Mutations in a nanobody modelled against Voetvirus Gp25

The starting design was a 122-residue nanobody that met its target, Gp25 from Voetvirus, with all three complementarity-determining regions (CDRs). All structures and binding effects described here were computed, and none was measured.

Target sequence: MTTSDVAHRAVLFCKQNCGPCELTKEFVFAIRPQLTEYLTIMQKENHSALVEAYDLNLYPTLLVVDEYGHELQKIIGGKNVREHLVNILNTIRYNRNT

Starting nanobody sequence: DVQLVESGGGSVQAGGSLRLSCAASGRTVSDMAIAWFRQAPGKEREFVVAILDALEITSYADSVKGRFTISVDNAKDTVYLQMNSLKPEDTAVYYCAAGPRVSRRSGGYDYWGLGTQVTVSS

Predicted structure:
């Protein structure tokens, strides 16, 4: 997995009745607001067009896109998301402020 | 399964303003890439602007930067194109298009409106 120097935004997709999703959202709430402003949390049930466009089948999944919406990374699973998210958000923050 | 209807076209003198609307049905407009393309007589269709609101993405053609502004009203499932400081070379049929990702190429969009005429006289 790589965080590109063109990373623009991250979206955490969750589903209903998903224990790993809830643990991952708890982790997100502990992250500084200055970083989480580059992250959106979405419930897949409310965003079918995005789920279809990015072929999202497993949850939680973190989607990282460039400034055109091209997929740069899909990070699947709550443990993997928690392991990489802060670094990804720092990269996005750097890209968008320089 | 997505339908797009443009409106707001018309005639205006150079320097004037118009606001185009693209009303969408079938899907939430913020979750799609919505673009405006334009085609003048005898010319190829050209990219004007695109937005994917849910991902905070906008992309303007160089020829319209600073003059045109795209925006989204999610409550109305409508995308607006505010066109200011209009020039005769902006004269074209303007098409709204929808697709999965922002692209400057028309082939990146799956759904198209029928277009609305904009005429800018000198």
């Amino acid at each position: 997995m790589t965080t590109s120097d063109v990373a623009h935004r991250a979206v955490l997709f969750c589903k209903q009745n998903c224990g790993p999703c809830e643990l991952t959202k708890e982790f997100v709430f502990a992250i500084r607001p200055q970083l989480t402003e580059y992250l959106t949390i979405m419930q897949k049930e409310n965003h079918s067009a995005l789920v279809e466009a990015y072929d999202l089948n497993l949850y939680p999944t973190l989607l990282v896109v460039d400034e055109y919406g091209h997929e740069l990374q899909k990070i699947i699973g709550g443990k993997n998301v928690r392991e990489h998210l802060v670094n990804i958000l720092n990269t996005i923050r750097y890209n968008r402020n320089t | 399964d997505v339908q797009l209807v443009e409106s707001g076209g018309g005639s205006v003198q150079a320097g004037g303003s118009l606001r185009l609307s693209c009303a969408a049905s079938g899907r939430t407009v913020s979750d799609m890439a919505i673009a405006w393309f334009r085609q003048a007589p005898g010319k190829e269709r050209e990219f004007v602007v695109a937005i994917l609101d849910a991902l905070e993405i906008t992309s303007y053609a160089d020829s319209v930067k600073g003059r045109f502004t795209i925006s989204v009203d999610n409550a109305k499932d409508t995308v607006y194109l505010q066109m200011n400081s209009l020039k005769p070379e902006d004269t074209a049929v303007y098409y709204c298009a929808a697709g999965p990702r922002v692209s400057r190429r028309s082939g990146g969009y799956d759904y198209w409106g029928l277009g609305t005429q904009v005429t800018v006289s000198s």

Residues are numbered sequentially along each chain. In CDR1, Arg27 formed a salt bridge with target Glu52, while Asp31 hydrogen-bonded to target His47 and rested against it and Leu50. In CDR2, Leu55 lay against target Tyr54 and Val65, Glu56 paired with target Arg9 and Arg96, and Ile57 touched target Glu67 and Tyr68. In CDR3, Arg101 hydrogen-bonded to the backbone of target Ala53, and Val102 made a backbone-to-backbone hydrogen bond with target Tyr68. Each design below mutated the best nanobody so far, called the template, and was compared with it.

(1) Asp31Thr, in CDR1, greatly weakened predicted affinity. Aspartate had hydrogen-bonded to target His47 and nestled against Leu50, but with threonine the complex could not be modelled reliably. A neutral side chain that branches close to the backbone may be a poor substitute for that carboxylate. The starting design remained the template.

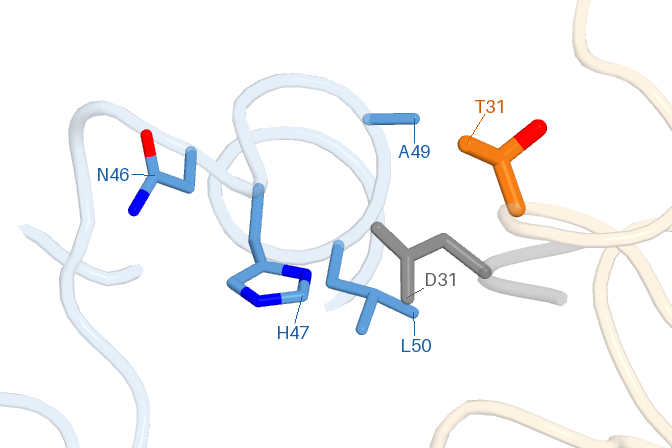
Asp31Thr near target His47 and Leu50, with the old side chain gray, the new one orange and target residues blue. Dashes in these pictures mark polar contacts in a single prediction; a bond that most other predictions lack is treated as absent in the text.

(2) The combination of Asp31Tyr, Leu55His, Ile57Val and Val102Ile was expected to weaken binding severely. No dependable binding position emerged. The mutations removed the carboxylate facing target His47, put a polar ring where leucine had met target Tyr54 and Val65, and resized the side chains beside target Tyr68. None could be blamed individually, and all were dropped.

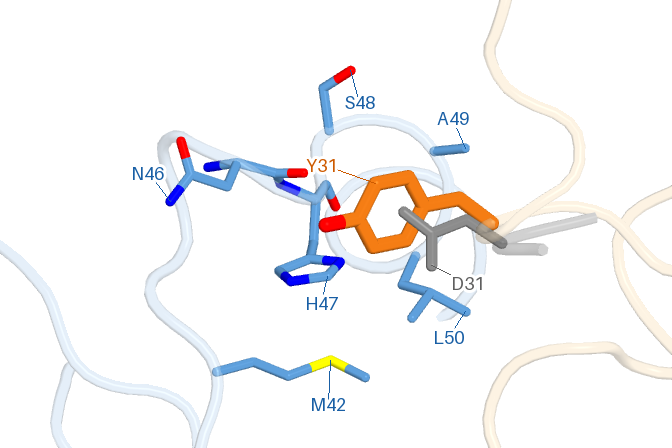
Asp31Tyr, laid onto the template's pose, near target His47, Ala49 and Leu50.

(3) According to the prediction, Glu56Pro in CDR2 made the nanobody much worse at holding the target. Proline still touched target Arg9, but the salt bridges to Arg9 and Arg96 disappeared, and a backbone hydrogen bond to target His8 gave way to one with Arg9. Losing the negative charge probably mattered, as may proline's restriction of the backbone. Glu56 was retained.

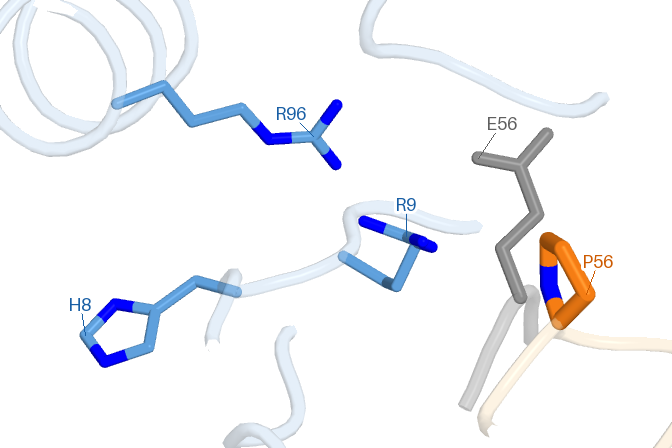
Glu56Pro with target His8, Arg9 and Arg96.

(4) Together, Asp31Ile, Leu55Met, Glu56Lys and Pro100Arg seemed to hurt modelled binding badly. The nanobody's placement became uncertain. Lys56 brought a positive charge to a position that had faced target arginines, and Ile31 had no side-chain group able to hydrogen-bond to target His47. Either was a plausible cause, though neither was isolated. The template was unchanged.

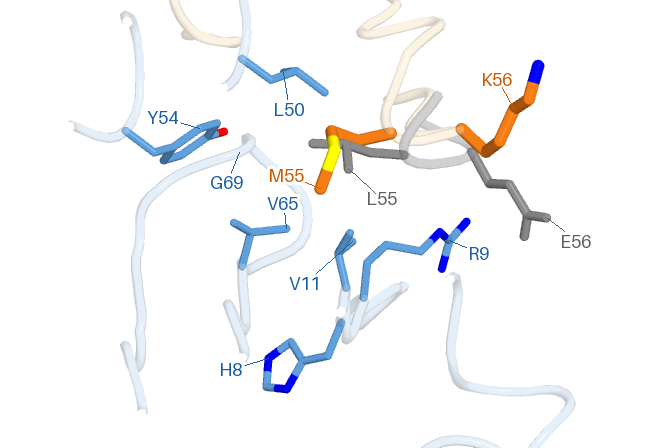
Leu55Met and Glu56Lys near target Arg9, Tyr54 and Val65.

(5) The design carrying Met32Tyr, Glu56Gly, Arg101Tyr and Val102Ile was predicted to perform far worse than the template. Tyr32 made fuller contact with target Ala49, Tyr101 traded the hydrogen bond to target Ala53 for contact with Gly69 and His70, and Ile102 preserved valine's interactions with target Tyr68. Gly56, however, only grazed target Arg9 and could form no salt bridges, while binder Asp31 and Ile57 lost close packing with target His47 and Tyr68, respectively. The missing glutamate may have outweighed any gains, and the set was discarded.

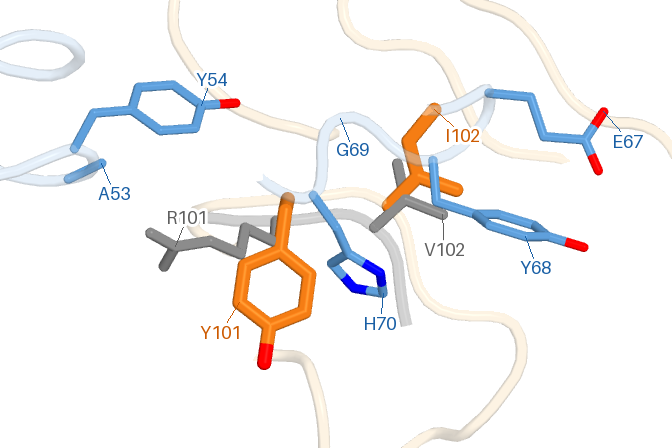
Arg101Tyr and Val102Ile beside target Tyr68, Gly69 and His70.

(6) Asp31Leu, Leu52Ile, Leu55Trp and Val102Trp jointly caused a large drop in predicted affinity. No credible complex was obtained. Tryptophans may have crowded the sites where smaller side chains had met target Tyr54 and Tyr68, but the Asp31 carboxylate was also gone, so the cause was unresolved. None was kept.

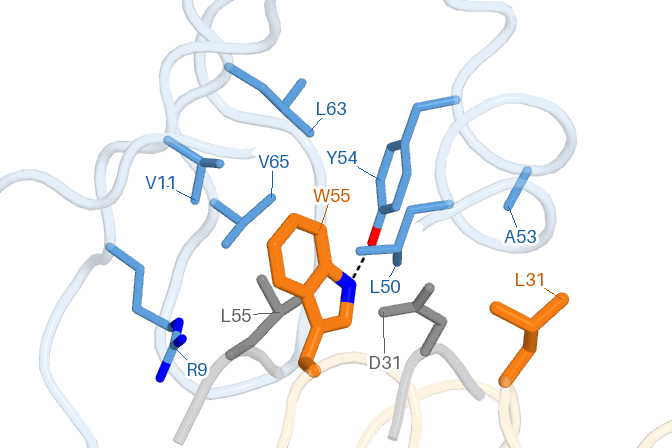
Leu55Trp and Asp31Leu near target Leu50, Tyr54 and Val65.

(7) The expectation for Leu55Glu, in CDR2, was much weaker binding. Leucine had rested on target Tyr54 and Val65, whereas the glutamate design found no well-defined position. Placing a carboxylate against this largely nonpolar surface would probably strip it of water with little compensation. Leu55 stayed.

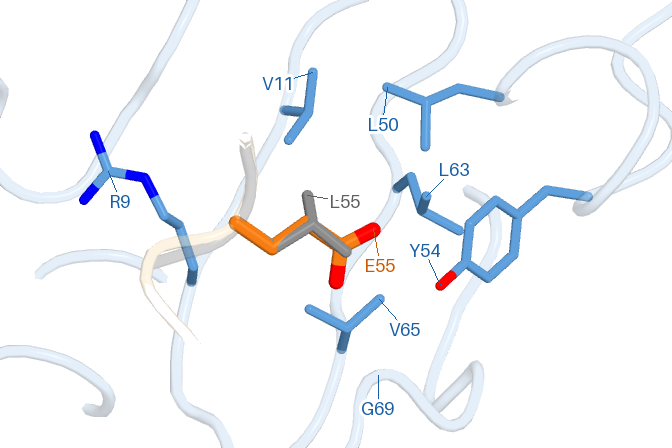
Leu55Glu, laid onto the template's pose, near target Tyr54, Leu63 and Val65.

(8) According to the prediction, Arg101Phe in CDR3 made the nanobody better at holding the target. Arginine's hydrogen bond to the backbone of target Ala53 was replaced by a ring lying against target Tyr54, Gly69 and His70. Covering this partly aromatic patch apparently outweighed the loss of both that bond and the salt bridge between binder Glu56 and target Arg96. This design became the template.

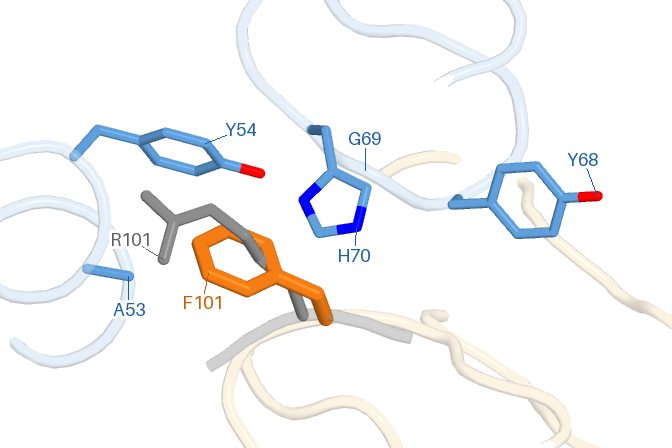
Arg101Phe among target Ala53, Tyr54, Gly69 and His70.

(9) Arg104His, also in CDR3, seemed to help computed binding. Arginine had made no consistent contact with the target, and histidine only brushed target Tyr68. So light a contact did not readily explain the gain. His104 joined Phe101 in the template.

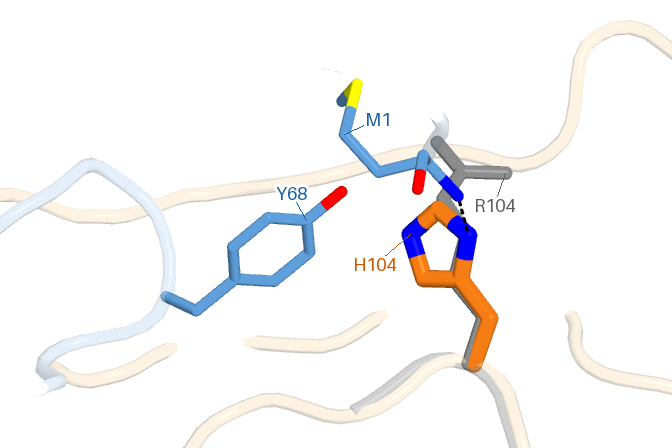
Arg104His near target Met1 and Tyr68.

(10) Against the target, the Asp31Asn design was predicted to fall far below the template. Asparagine kept the hydrogen bond to target His47 and the contact with Leu50, but no longer fitted closely against His47. Because the two side chains are nearly the same shape, the result suggested that aspartate's charge mattered beyond the hydrogen bond itself. Asp31 was retained.

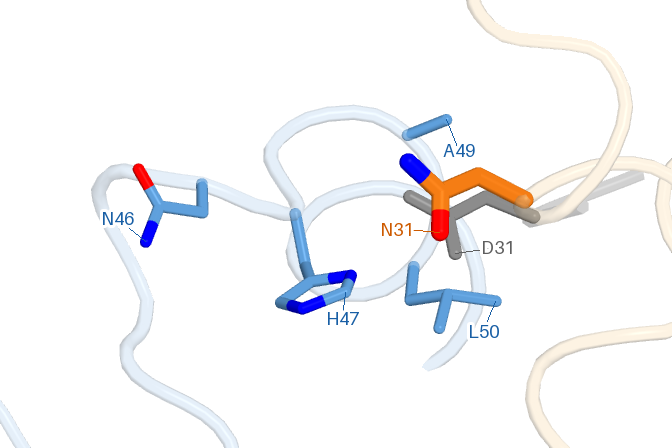
Asp31Asn beside target His47 and Leu50.

(11) Asp31Pro, Ser59His, Phe101His and Val102Arg together lowered predicted affinity sharply. The binding geometry could not be established. Ser59 had lacked a stable target contact, but the other mutations altered residues facing target His47, Tyr54 and Tyr68. Replacing Asp31 might have sufficed, judging from the single mutations there. The template stood.

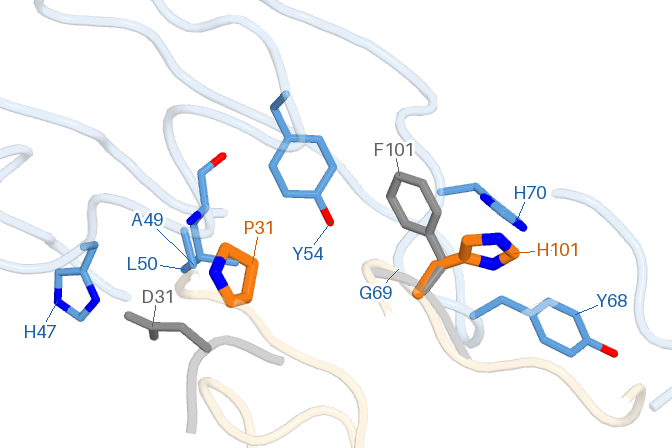
Phe101His and Asp31Pro, laid onto the template's pose, near target His47, Tyr54 and His70.

(12) Asp31Ser was expected to weaken binding. The short, neutral serine still touched target Leu50 but lost His47 altogether. The salt bridge from binder Arg27 to target Glu52 also vanished, as did the contacts of binder Glu56 and Ile57 with target His8. The contacts did not explain why serine cost less than asparagine. The mutation was not adopted.

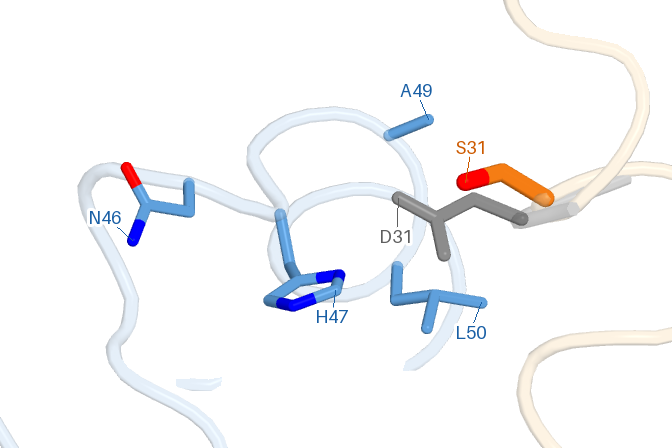
Ser in place of binder Asp31, near target His47, Ala49 and Leu50.

(13) According to the prediction, Ile57Leu, Pro100Lys, Phe101Tyr and Val102Ile left the nanobody about as good as before at holding the target. Tyr101 and Ile102 reproduced their predecessors' contacts, and Lys100, like proline, only skimmed target Ala53. Leu57 kept target His8 and Glu67 but lost Tyr68. The Arg27 salt bridge to target Glu52 and the Glu56 backbone bond to target His8 were also absent. The set appeared tolerated, although opposing effects could have cancelled, and the template was kept.

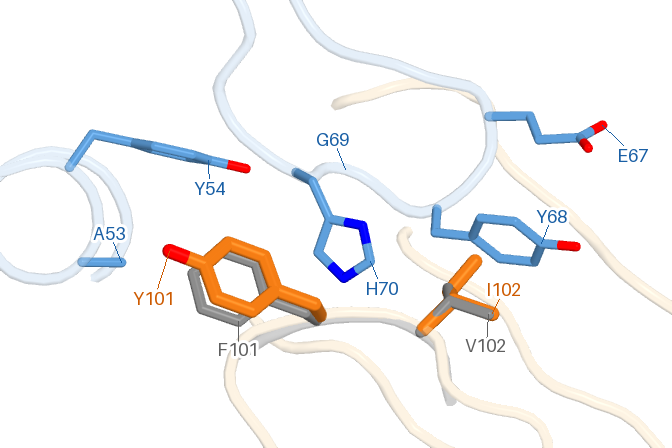
Phe101Tyr and Val102Ile near target Tyr54, Tyr68 and His70.

(14) Phe101Glu seemed to do considerable harm to modelled binding. Glutamate touched target His70 and hydrogen-bonded to it, but gave up the ring's contacts with target Tyr54 and Gly69. The new polar bond apparently could not replace that broader packing. Phe101 stayed.

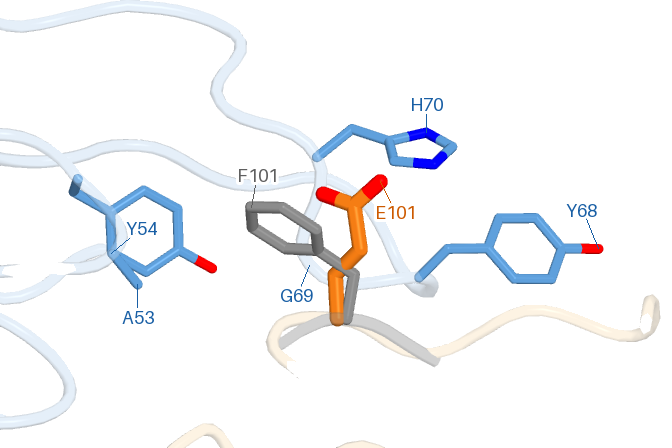
Phe101Glu near target Tyr54, Gly69 and His70.

(15) The design combining Ile57Leu, Pro100Lys, Val102Ile and Ser103Glu was predicted to outperform the template. Ser103 had made no lasting contact, whereas Glu103 reached target Met1 and Thr2 and hydrogen-bonded to Thr2, including its backbone, and to His70. Lys100 settled against target Ala53, Ile102 maintained the interactions with target Tyr68, and Leu57 again lost that tyrosine. Binder Leu55 gained a backbone hydrogen bond to target Arg9 as Glu56 lost its bond to His8. Glu103 was a plausible source of the gain, but design 13 also differed at position 101 and so did not isolate it. All four mutations entered the template.

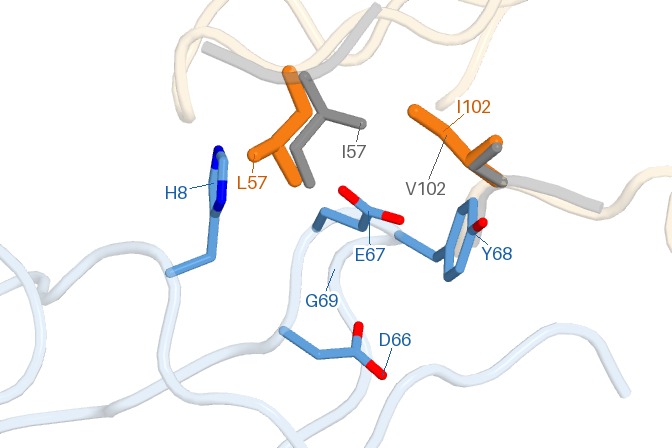
Ile57Leu and Val102Ile near target His8, Glu67 and Tyr68.

(16) Phe101Asp greatly reduced predicted affinity. Phenylalanine had bridged target Tyr54 and His70, while the shorter aspartate reached only Gly69 and His70. A new contact between binder Leu57 and target Arg9 did not compensate. As with glutamate, exchanging the ring for a charge and losing Tyr54 probably accounted for the decline. Phe101 was retained.

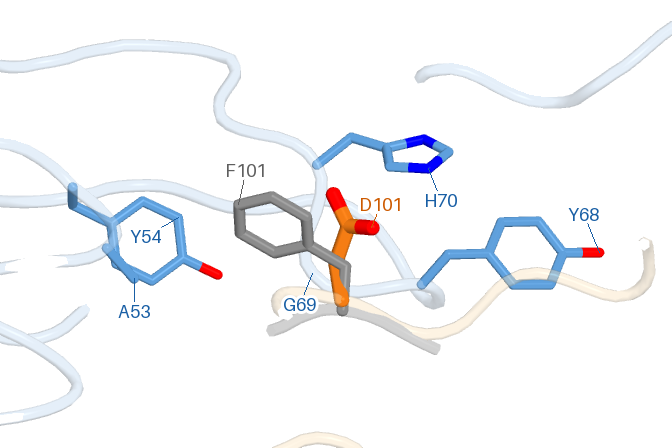
Phe101Asp near target Tyr54, Gly69 and His70.

(17) Leu57Phe, Phe101Gln, Ile102Val and His104Thr were together expected to weaken binding greatly. No trustworthy arrangement of the complex was found. The mutations added bulk beside target His8 and Glu67, removed the ring facing target Tyr54, and replaced a histidine that by then touched target Thr2 and Tyr68. Valine had served at position 102 in earlier templates, making the other mutations likelier causes. The set was dropped.

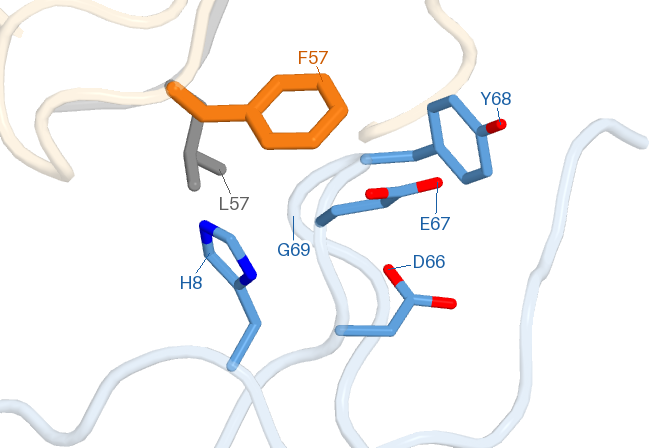
Leu57Phe, laid onto the template's pose, near target His8, Glu67 and Tyr68.

Design 15 was the best overall, carrying Ile57Leu, Pro100Lys, Arg101Phe, Val102Ile, Ser103Glu and Arg104His. Its interface was modelled with confidence, and its predicted binding was far better than that of the starting design.

Final nanobody sequence: DVQLVESGGGSVQAGGSLRLSCAASGRTVSDMAIAWFRQAPGKEREFVVAILDALELTSYADSVKGRFTISVDNAKDTVYLQMNSLKPEDTAVYYCAAGKFIEHRSGGYDYWGLGTQVTVSS

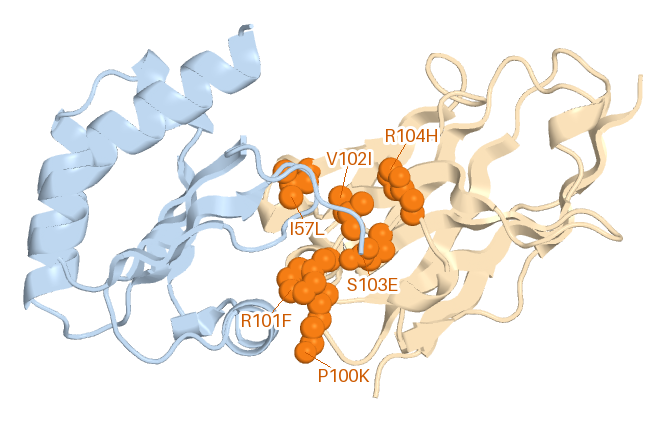
The whole final complex, with the target pale blue, the nanobody pale orange and side chains differing from the start as orange spheres.

For a binder to this face of Gp25, the predictions favored aspartate at position 31 against target His47 and Leu50, glutamate at 56 paired with target Arg9, and an aromatic ring at 101 spanning target Tyr54 and His70. Phenylalanine served best at 101, with tyrosine apparently tolerated. Leucine at 55 and medium-sized aliphatic side chains at 57 and 102 suited the remaining surface, with the backbone at 102 bonded to target Tyr68. The best model also kept binder Arg27 paired with target Glu52 and extended CDR3 contact to the target's N-terminus through Glu103 and His104, although only histidine's benefit was shown separately. The predictions argued against replacing Asp31, even with asparagine, against proline or probably any loss of the acid at 56, and against glutamate at 55 or either acidic residue at 101.